Swapping side chains on a minibinder for a ThiS family protein

The target is a ThiS family protein from Actinomycetes. Its binding site spans several strands and the neighbouring loops and helices, combining a largely nonpolar patch with polar and charged side chains.

Target sequence: MVRIVVPAVWTPQGRTDFEGTAGPLDEVIRDFAACHPQFARRLLDADGTPLRYLNICLDDDMIPRHQRVGATVGPDTVVTIISPMAGG

The starting design is a helical minibinder of 89 residues: SLVRALRRPDLSRRERRRLLRRLRRDMDSYERRYVRRQIEEAGNASRAERRAIRSYFRFMRRLIDAFLSPDGDSSASDEDLDELLDFFA

This is the structural model for those sequences.
């Protein structure tokens, strides 16, 4: 089972852990956004592509933006989405 | 701010390296502020988010160190620097 963890600031006092489907990272993100429309604008651009500046860790490893195309998510992976630092 | 200064279009290589050294020195303070503002004040952050934040700041430190190495131009890319600066935007 894939775990998808969103930033706590996206859902104050709410749930931060969700279930996802293993596969190519971009597909995992698109599937997650489809199941949780309240997060979609934080995850996808207008074309349905994961936002270029989205920050993602797989388990304990940060995935650099330019390496996301080849990244895959295994069935027991924790995918953690990281909110950028606000303000200047 | 330091991050805004790093975004200047006319920044020389020497100026960029000086600003990156300053950013590297200040990284612990940025991490503490991020944790306080985004993790502690939210109240519902998971252990997974806390670990991911530590990993992300470790990644950023490593990236800055790569830019500051003697072979910085060949070992680190402008795309990676752009990603780092987007985090602080």
């Amino acid at each position: 089972m894939v775990r998808i963890v969103v930033p706590a600031v996206w859902t104050p006092q709410g749930r931060t852990d969700f279930e996802g489907t293993a596969g190519p990272l971009d597909e995992v993100i698109r599937d997650f956004a489809a199941c949780h429309p309240q997060f979609a604008r934080r995850l996808l651009d207008a074309d349905g592509t994961p936002l270029r500046y989205l920050n993602i860790c797989l388990d304990d490893d940060m995935i650099p933006r330019h390496q996301r195309v080849g990244a895959t998510v295994g069935p027991d992976t924790v995918v953690t989405i990281i909110s950028p630092m606000a303000g200047g | 701010s330091l991050v805004r200064a790093l975004r200047r279009p006319d920044l020389s290589r020497r100026e960029r390296r000086r600003l990156l050294r300053r950013l590297r020195r200040d990284m612990d303070s940025y991490e503490r502020r991020y944790v306080r503002r985004q993790i502690e004040e939210a109240g519902n952050a998971s252990r997974a988010e806390r670990r991911a934040i530590r990993s992300y700041f470790r990644f950023m430190r490593r990236l800055i160190d790569a830019f500051l190495s003697p072979d910085g131009d060949s070992s680190a890319s402008d795309e990676d620097l752009d990603e780092l600066l987007d985090f602080f935007a």

All structures and binding outcomes here are computed predictions, not measurements.

The binder's third helix lies across target Cys57, Met62, Thr80 and Ile82. Its second and fourth helices meet target Met85, and the fourth also reaches target Pro64, Arg65 and His66. Each mutant carries one swap in the binder and is compared with the incumbent, the best design so far, from which it is made.

The first swap is Glu83 to Gln, in the fourth helix, and predicted binding improves on the starting design. Both side chains rest against target Pro64 and Arg65 and hydrogen bond to the Arg65 backbone. Glutamine adds a hydrogen bond to target Asn55, plausibly because an amide can donate as well as accept. Binder Glu79 also gains a salt bridge to target Arg65. This mutant becomes the incumbent.

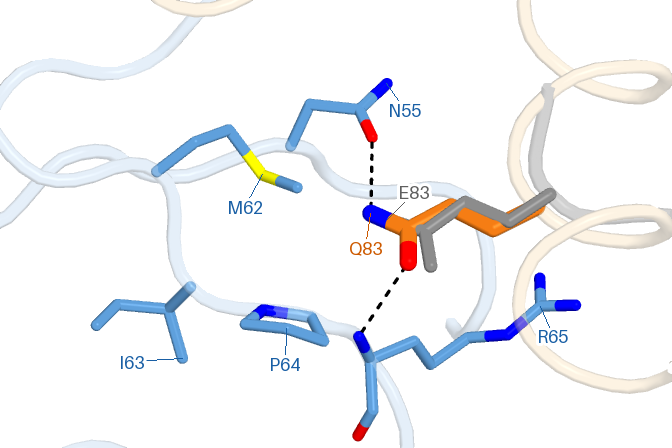
Binder Glu83 to Gln, with the old side chain gray, the new one orange, and target residues, including Asn55, Pro64 and Arg65, blue. These views use one predicted model apiece and draw its polar contacts as dashes; a bond that most other predictions lack is treated as absent in the text.

On the next prediction, Ser55 to Asn in the third helix would make binding no different. Serine hydrogen bonds to the backbone of target Asp60, whereas asparagine only grazes that residue, so the bond appears dispensable. Ser55 stays.

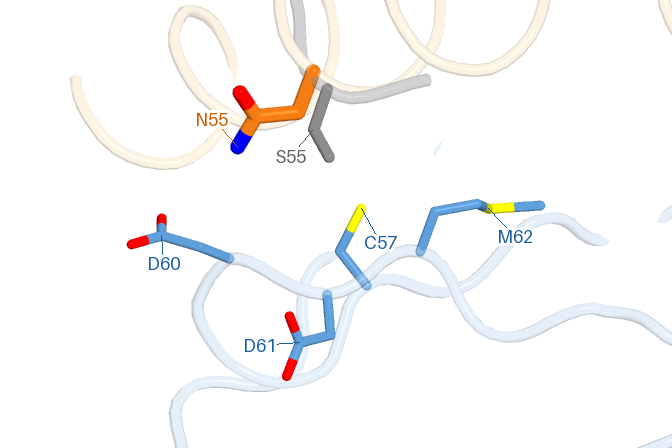
Binder Ser55 to Asn, beside target Cys57, Asp60 and Met62.

Versus the incumbent, Ser55 to Ala is predicted to bind equally well. Without a hydroxyl, alanine gives up the same hydrogen bond and just brushes target Cys57 and Asp60. Binder Glu79 loses its salt bridge too, suggesting that neither interaction is decisive. The swap is set aside.

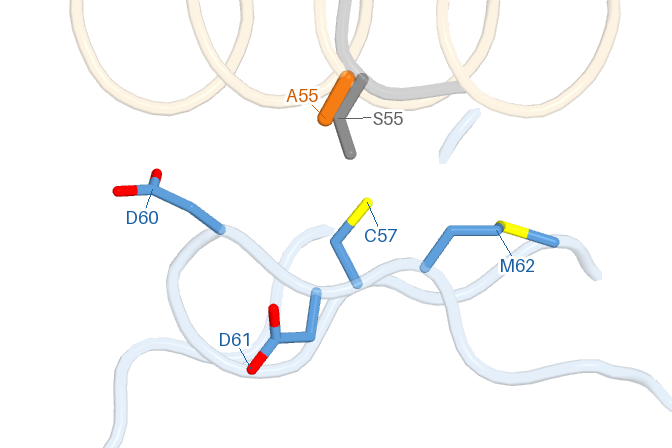
Binder Ser55 to Ala, beside target Cys57, Asp60 and Met62.

Modelled binding by the Phe88 to Thr mutant resembles that of the incumbent. The ring, at the end of the fourth helix, leans on target Met85, while threonine finds no lasting contact. Binder Phe87 loses its backbone hydrogen bond to that methionine, and bonds to target Ser83 go too. Binder Arg37 and Gln38 now meet the methionine, perhaps compensating. Phe88 is retained.

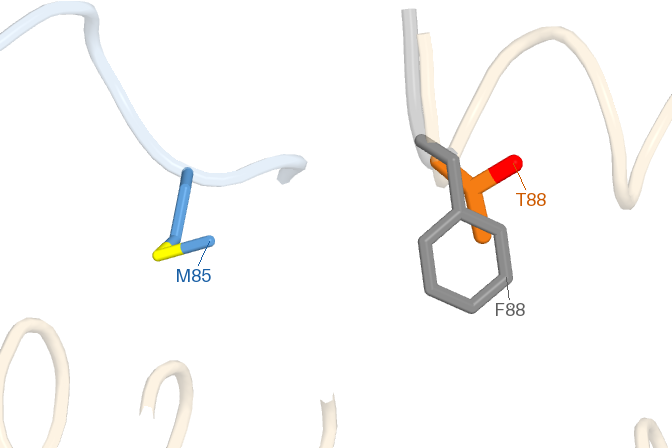
Binder Phe88 to Thr, with target Met85.

For Ser77 to Gln, in a binder loop, predicted binding is unchanged. Serine only skims target His66, and glutamine settles against nothing on the target, so there seems little to lose here. The incumbent stands.

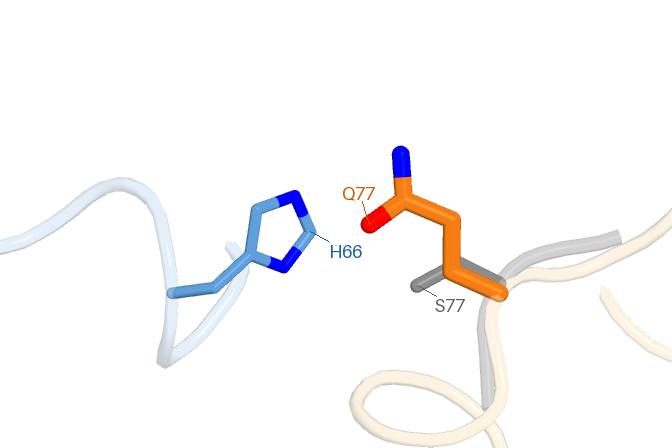
Binder Ser77 to Gln, with target His66.

As modelled, Asp82 to Glu in the fourth helix would leave binding much the same. Aspartate forms a salt bridge with target Arg65, but the longer glutamate hardly engages it, and binder Glu79 loses its bridge as well. Exposed charge pairs often contribute little because water competes for them, which may apply here. Asp82 stays.

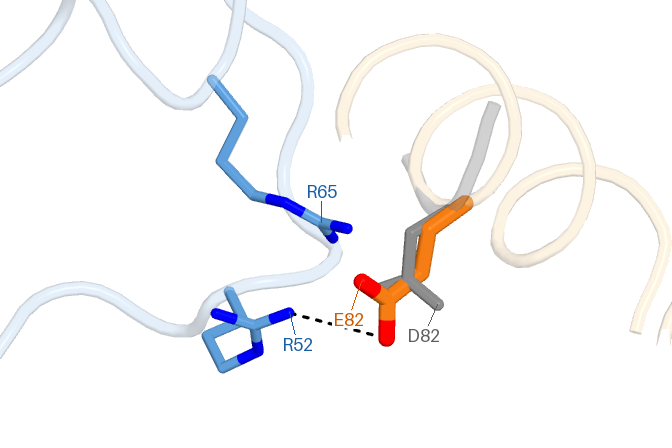
Binder Asp82 to Glu, near target Arg52 and Arg65.

Against the incumbent, Phe59 to Val in the third helix is expected to bind about as well. The smaller valine still sits against target Met62, so this contact does not seem to need a ring. The swap is not kept.

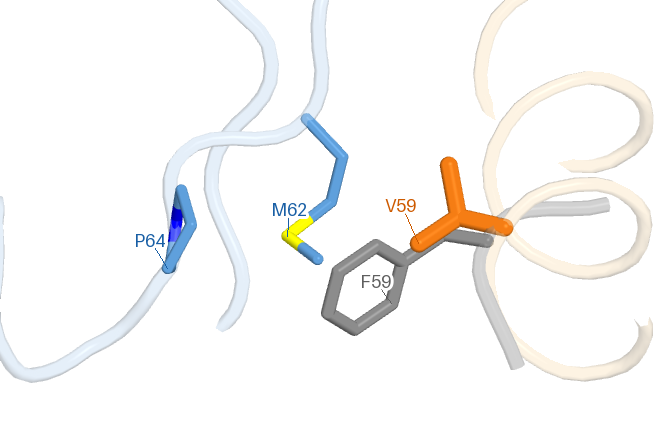
Binder Phe59 to Val, near target Met62 and Pro64.

Predicted binding by the Ala52 to Tyr mutant trails far behind that of the incumbent. Alanine's methyl group, on the third helix, nestles among target Cys57, Thr80 and Ile82. Tyrosine instead lies against target Asp59 and Thr80. Elsewhere, binder Gln38 and Ser55 lose hydrogen bonds to target Ser83 and Asp60 respectively, and binder Asn44 leaves target Ala8. The ring probably cannot fit where the methyl does and disturbs the wider interface. Ala52 stays.

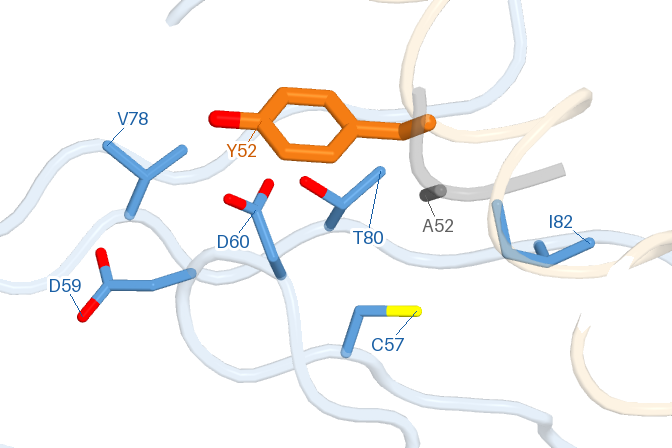
Binder Ala52 to Tyr, with target Cys57, Asp59, Thr80 and Ile82.

With Phe59 to Arg, computed binding is unchanged relative to the incumbent. Arginine preserves the contact with target Met62, presumably through the hydrocarbon part of its side chain. Binder Gln38 loses its bond to target Ser83 here too, at no evident cost. Phe59 remains, although the position looks permissive.

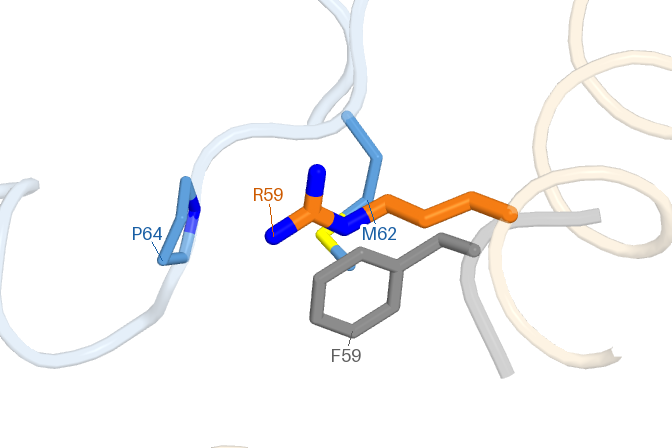
Binder Phe59 to Arg, near target Met62 and Pro64.

According to the prediction, Ala52 to Ile would make binding weaker. Isoleucine keeps alanine's partners, target Cys57, Thr80 and Ile82, but binder Ala48, a turn away, loses touch with target Val5, and binder Glu79 loses its salt bridge. The branched side chain may prop the helix away from the strands. Together with the tyrosine mutant, this suggests that space is tight even for a nonpolar residue. Alanine is kept.

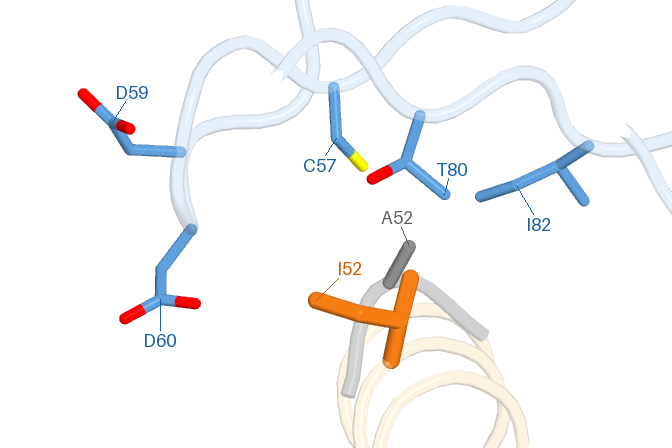
Binder Ala52 to Ile, with target Cys57, Thr80 and Ile82.

Compared with the incumbent, Ala48 to Ser is predicted to bind equally well. Either residue on the third helix contacts target Val5, and serine is probably small enough for its hydroxyl to be accommodated. The incumbent is unchanged.

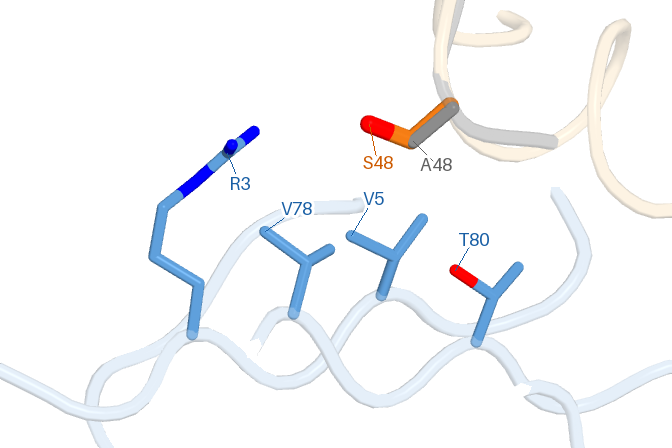
Binder Ala48 to Ser, near target Arg3, Val5, Val78 and Thr80.

Computed binding by the Gln83 to Tyr mutant falls short of the incumbent's. Tyrosine still hydrogen bonds to target Asn55, adds a bond to the backbone of target Leu54, and reaches target Tyr53 and Met62. However, it gives up target Pro64 and the bond to the Arg65 backbone, while binder Glu79 leaves target His66 and binder Asp82 loses its salt bridge. The bulky ring may unseat the fourth helix, outweighing its new contacts. Gln83 stays.

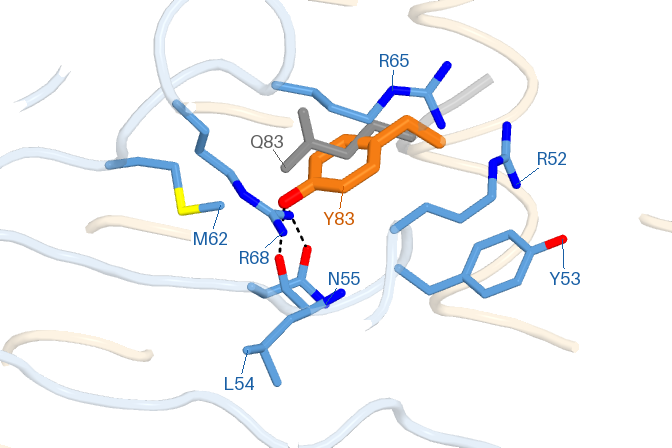
Binder Gln83 to Tyr, among target Tyr53, Leu54, Asn55, Met62 and Arg65.

For Tyr56 to Leu, in the third helix, predicted binding improves on the incumbent. Leucine fits against target Asn55, Met62 and Ile82 as tyrosine does, but cannot make tyrosine's hydrogen bond to Asn55. Binder Tyr34 gains contact with target Ile82 and, in this model, loses its bond to target Ser83. A compact aliphatic group may suit the methionine and isoleucine better than a long ring with a polar tip. Leu56 joins Gln83 in the new incumbent.

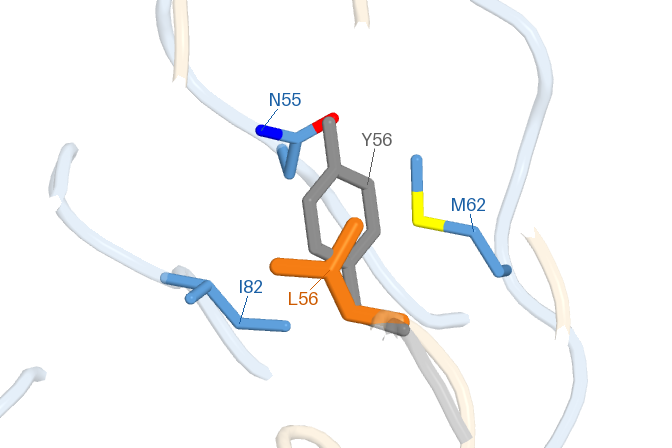
Binder Tyr56 to Leu, with target Asn55, Met62 and Ile82.

As predicted here, Asp80 to Glu in the fourth helix would make binding no different. Aspartate hydrogen bonds to target His66, whereas the longer glutamate lies along target Pro64 and His66. The trade appears even, and Asp80 is retained.

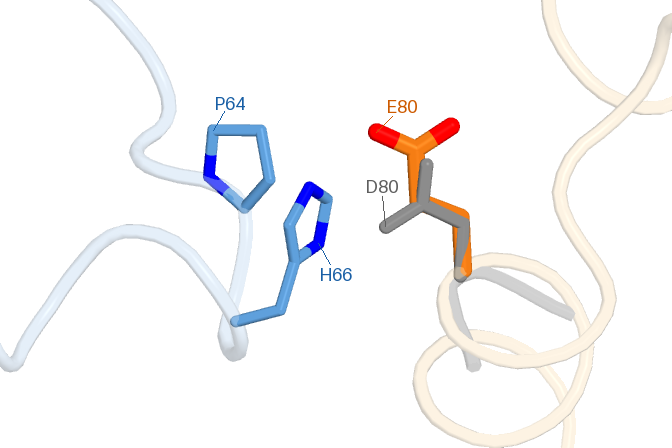
Binder Asp80 to Glu, beside target Pro64 and His66.

Versus the incumbent that now carries Leu56, Ser55 to Asn is again expected to bind equally well. This time asparagine keeps the hydrogen bond to the backbone of target Asp60 and also rests against that residue. The fuller contact brings no apparent benefit, so Ser55 stays.

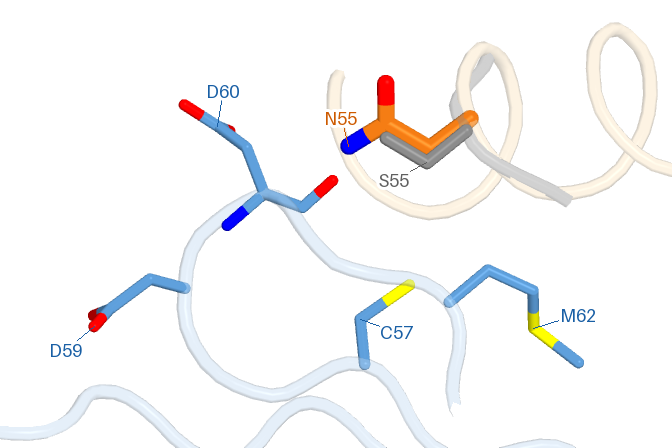
Binder Ser55 to Asn, with target Cys57, Asp59, Asp60 and Met62.

Modelled binding by the Ala45 to Ile mutant is close to that of the incumbent. Either residue in this loop makes only glancing contact with target Ala8. Binder Asn44 loses its hydrogen bonds to the backbones of target Thr11 and Gly14, possibly offset by gains that include a bond from binder Arg58 to the backbone of target Asp60. The swap is dropped.

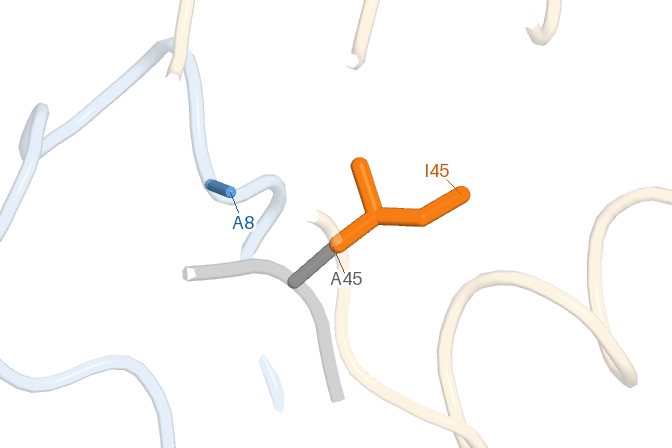
Binder Ala45 to Ile, with target Ala8.

With Tyr34 to Phe, in the second helix, predicted binding is unchanged. Removing the hydroxyl removes a hydrogen bond to the backbone of target Ser83, a bond that comes and goes between models. The ring still lies against target Ile82 and Met85, which may be its main contribution. Tyr34 stays.

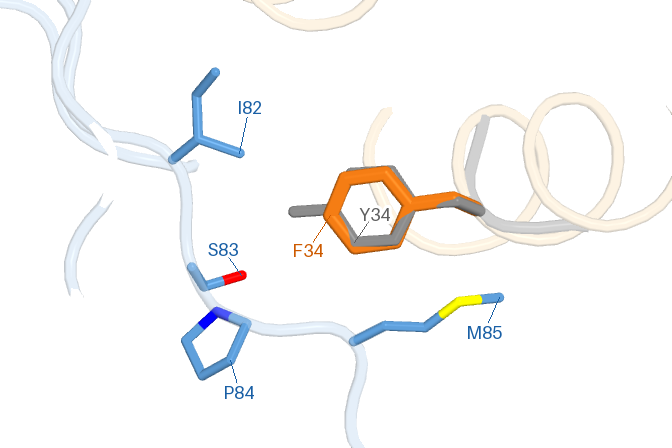
Binder Tyr34 to Phe, beside target Ile82, Ser83, Pro84 and Met85.

The best design overall carries Glu83 to Gln and Tyr56 to Leu. It is predicted to bind far better than the starting design, and its interface is modelled with confidence.

Final sequence: SLVRALRRPDLSRRERRRLLRRLRRDMDSYERRYVRRQIEEAGNASRAERRAIRSLFRFMRRLIDAFLSPDGDSSASDEDLDQLLDFFA

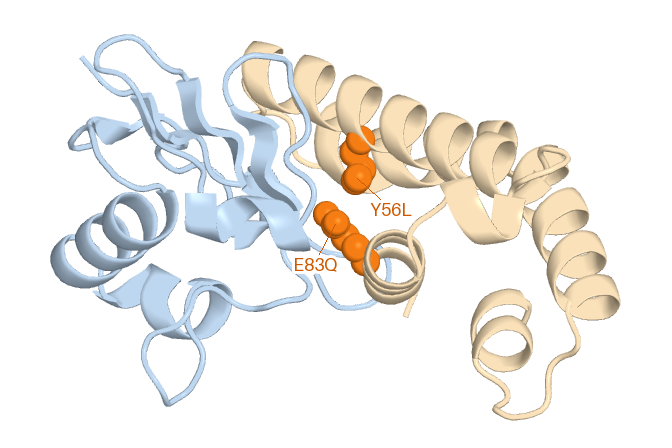
The whole final complex, with the target pale blue, the binder pale orange, and the changed binder side chains, Leu56 and Gln83, as orange spheres.

The predictions favor a binder whose third helix sits close against the target's strands. Binder position 52 does best with a tiny alanine facing target Cys57, Thr80 and Ile82, and position 56 with leucine rather than tyrosine against target Met62 and Ile82. At binder position 83 they favor glutamine, whose amide bonds to both target Asn55 and the Arg65 backbone.

Around this core, binder Tyr30, Tyr34, Phe87 and Phe88 gather at target Met85, while binder Arg51 and Asp86 pair with target Asp60 and Arg65. Of these binder residues, only Tyr34 and Phe88 are tested, and both tolerate their swaps, as do positions 45, 48, 55, 59, 77, 80 and 82. What the predictions disfavor is extra bulk at binder positions 52 and 83, above all a large ring in place of Ala52.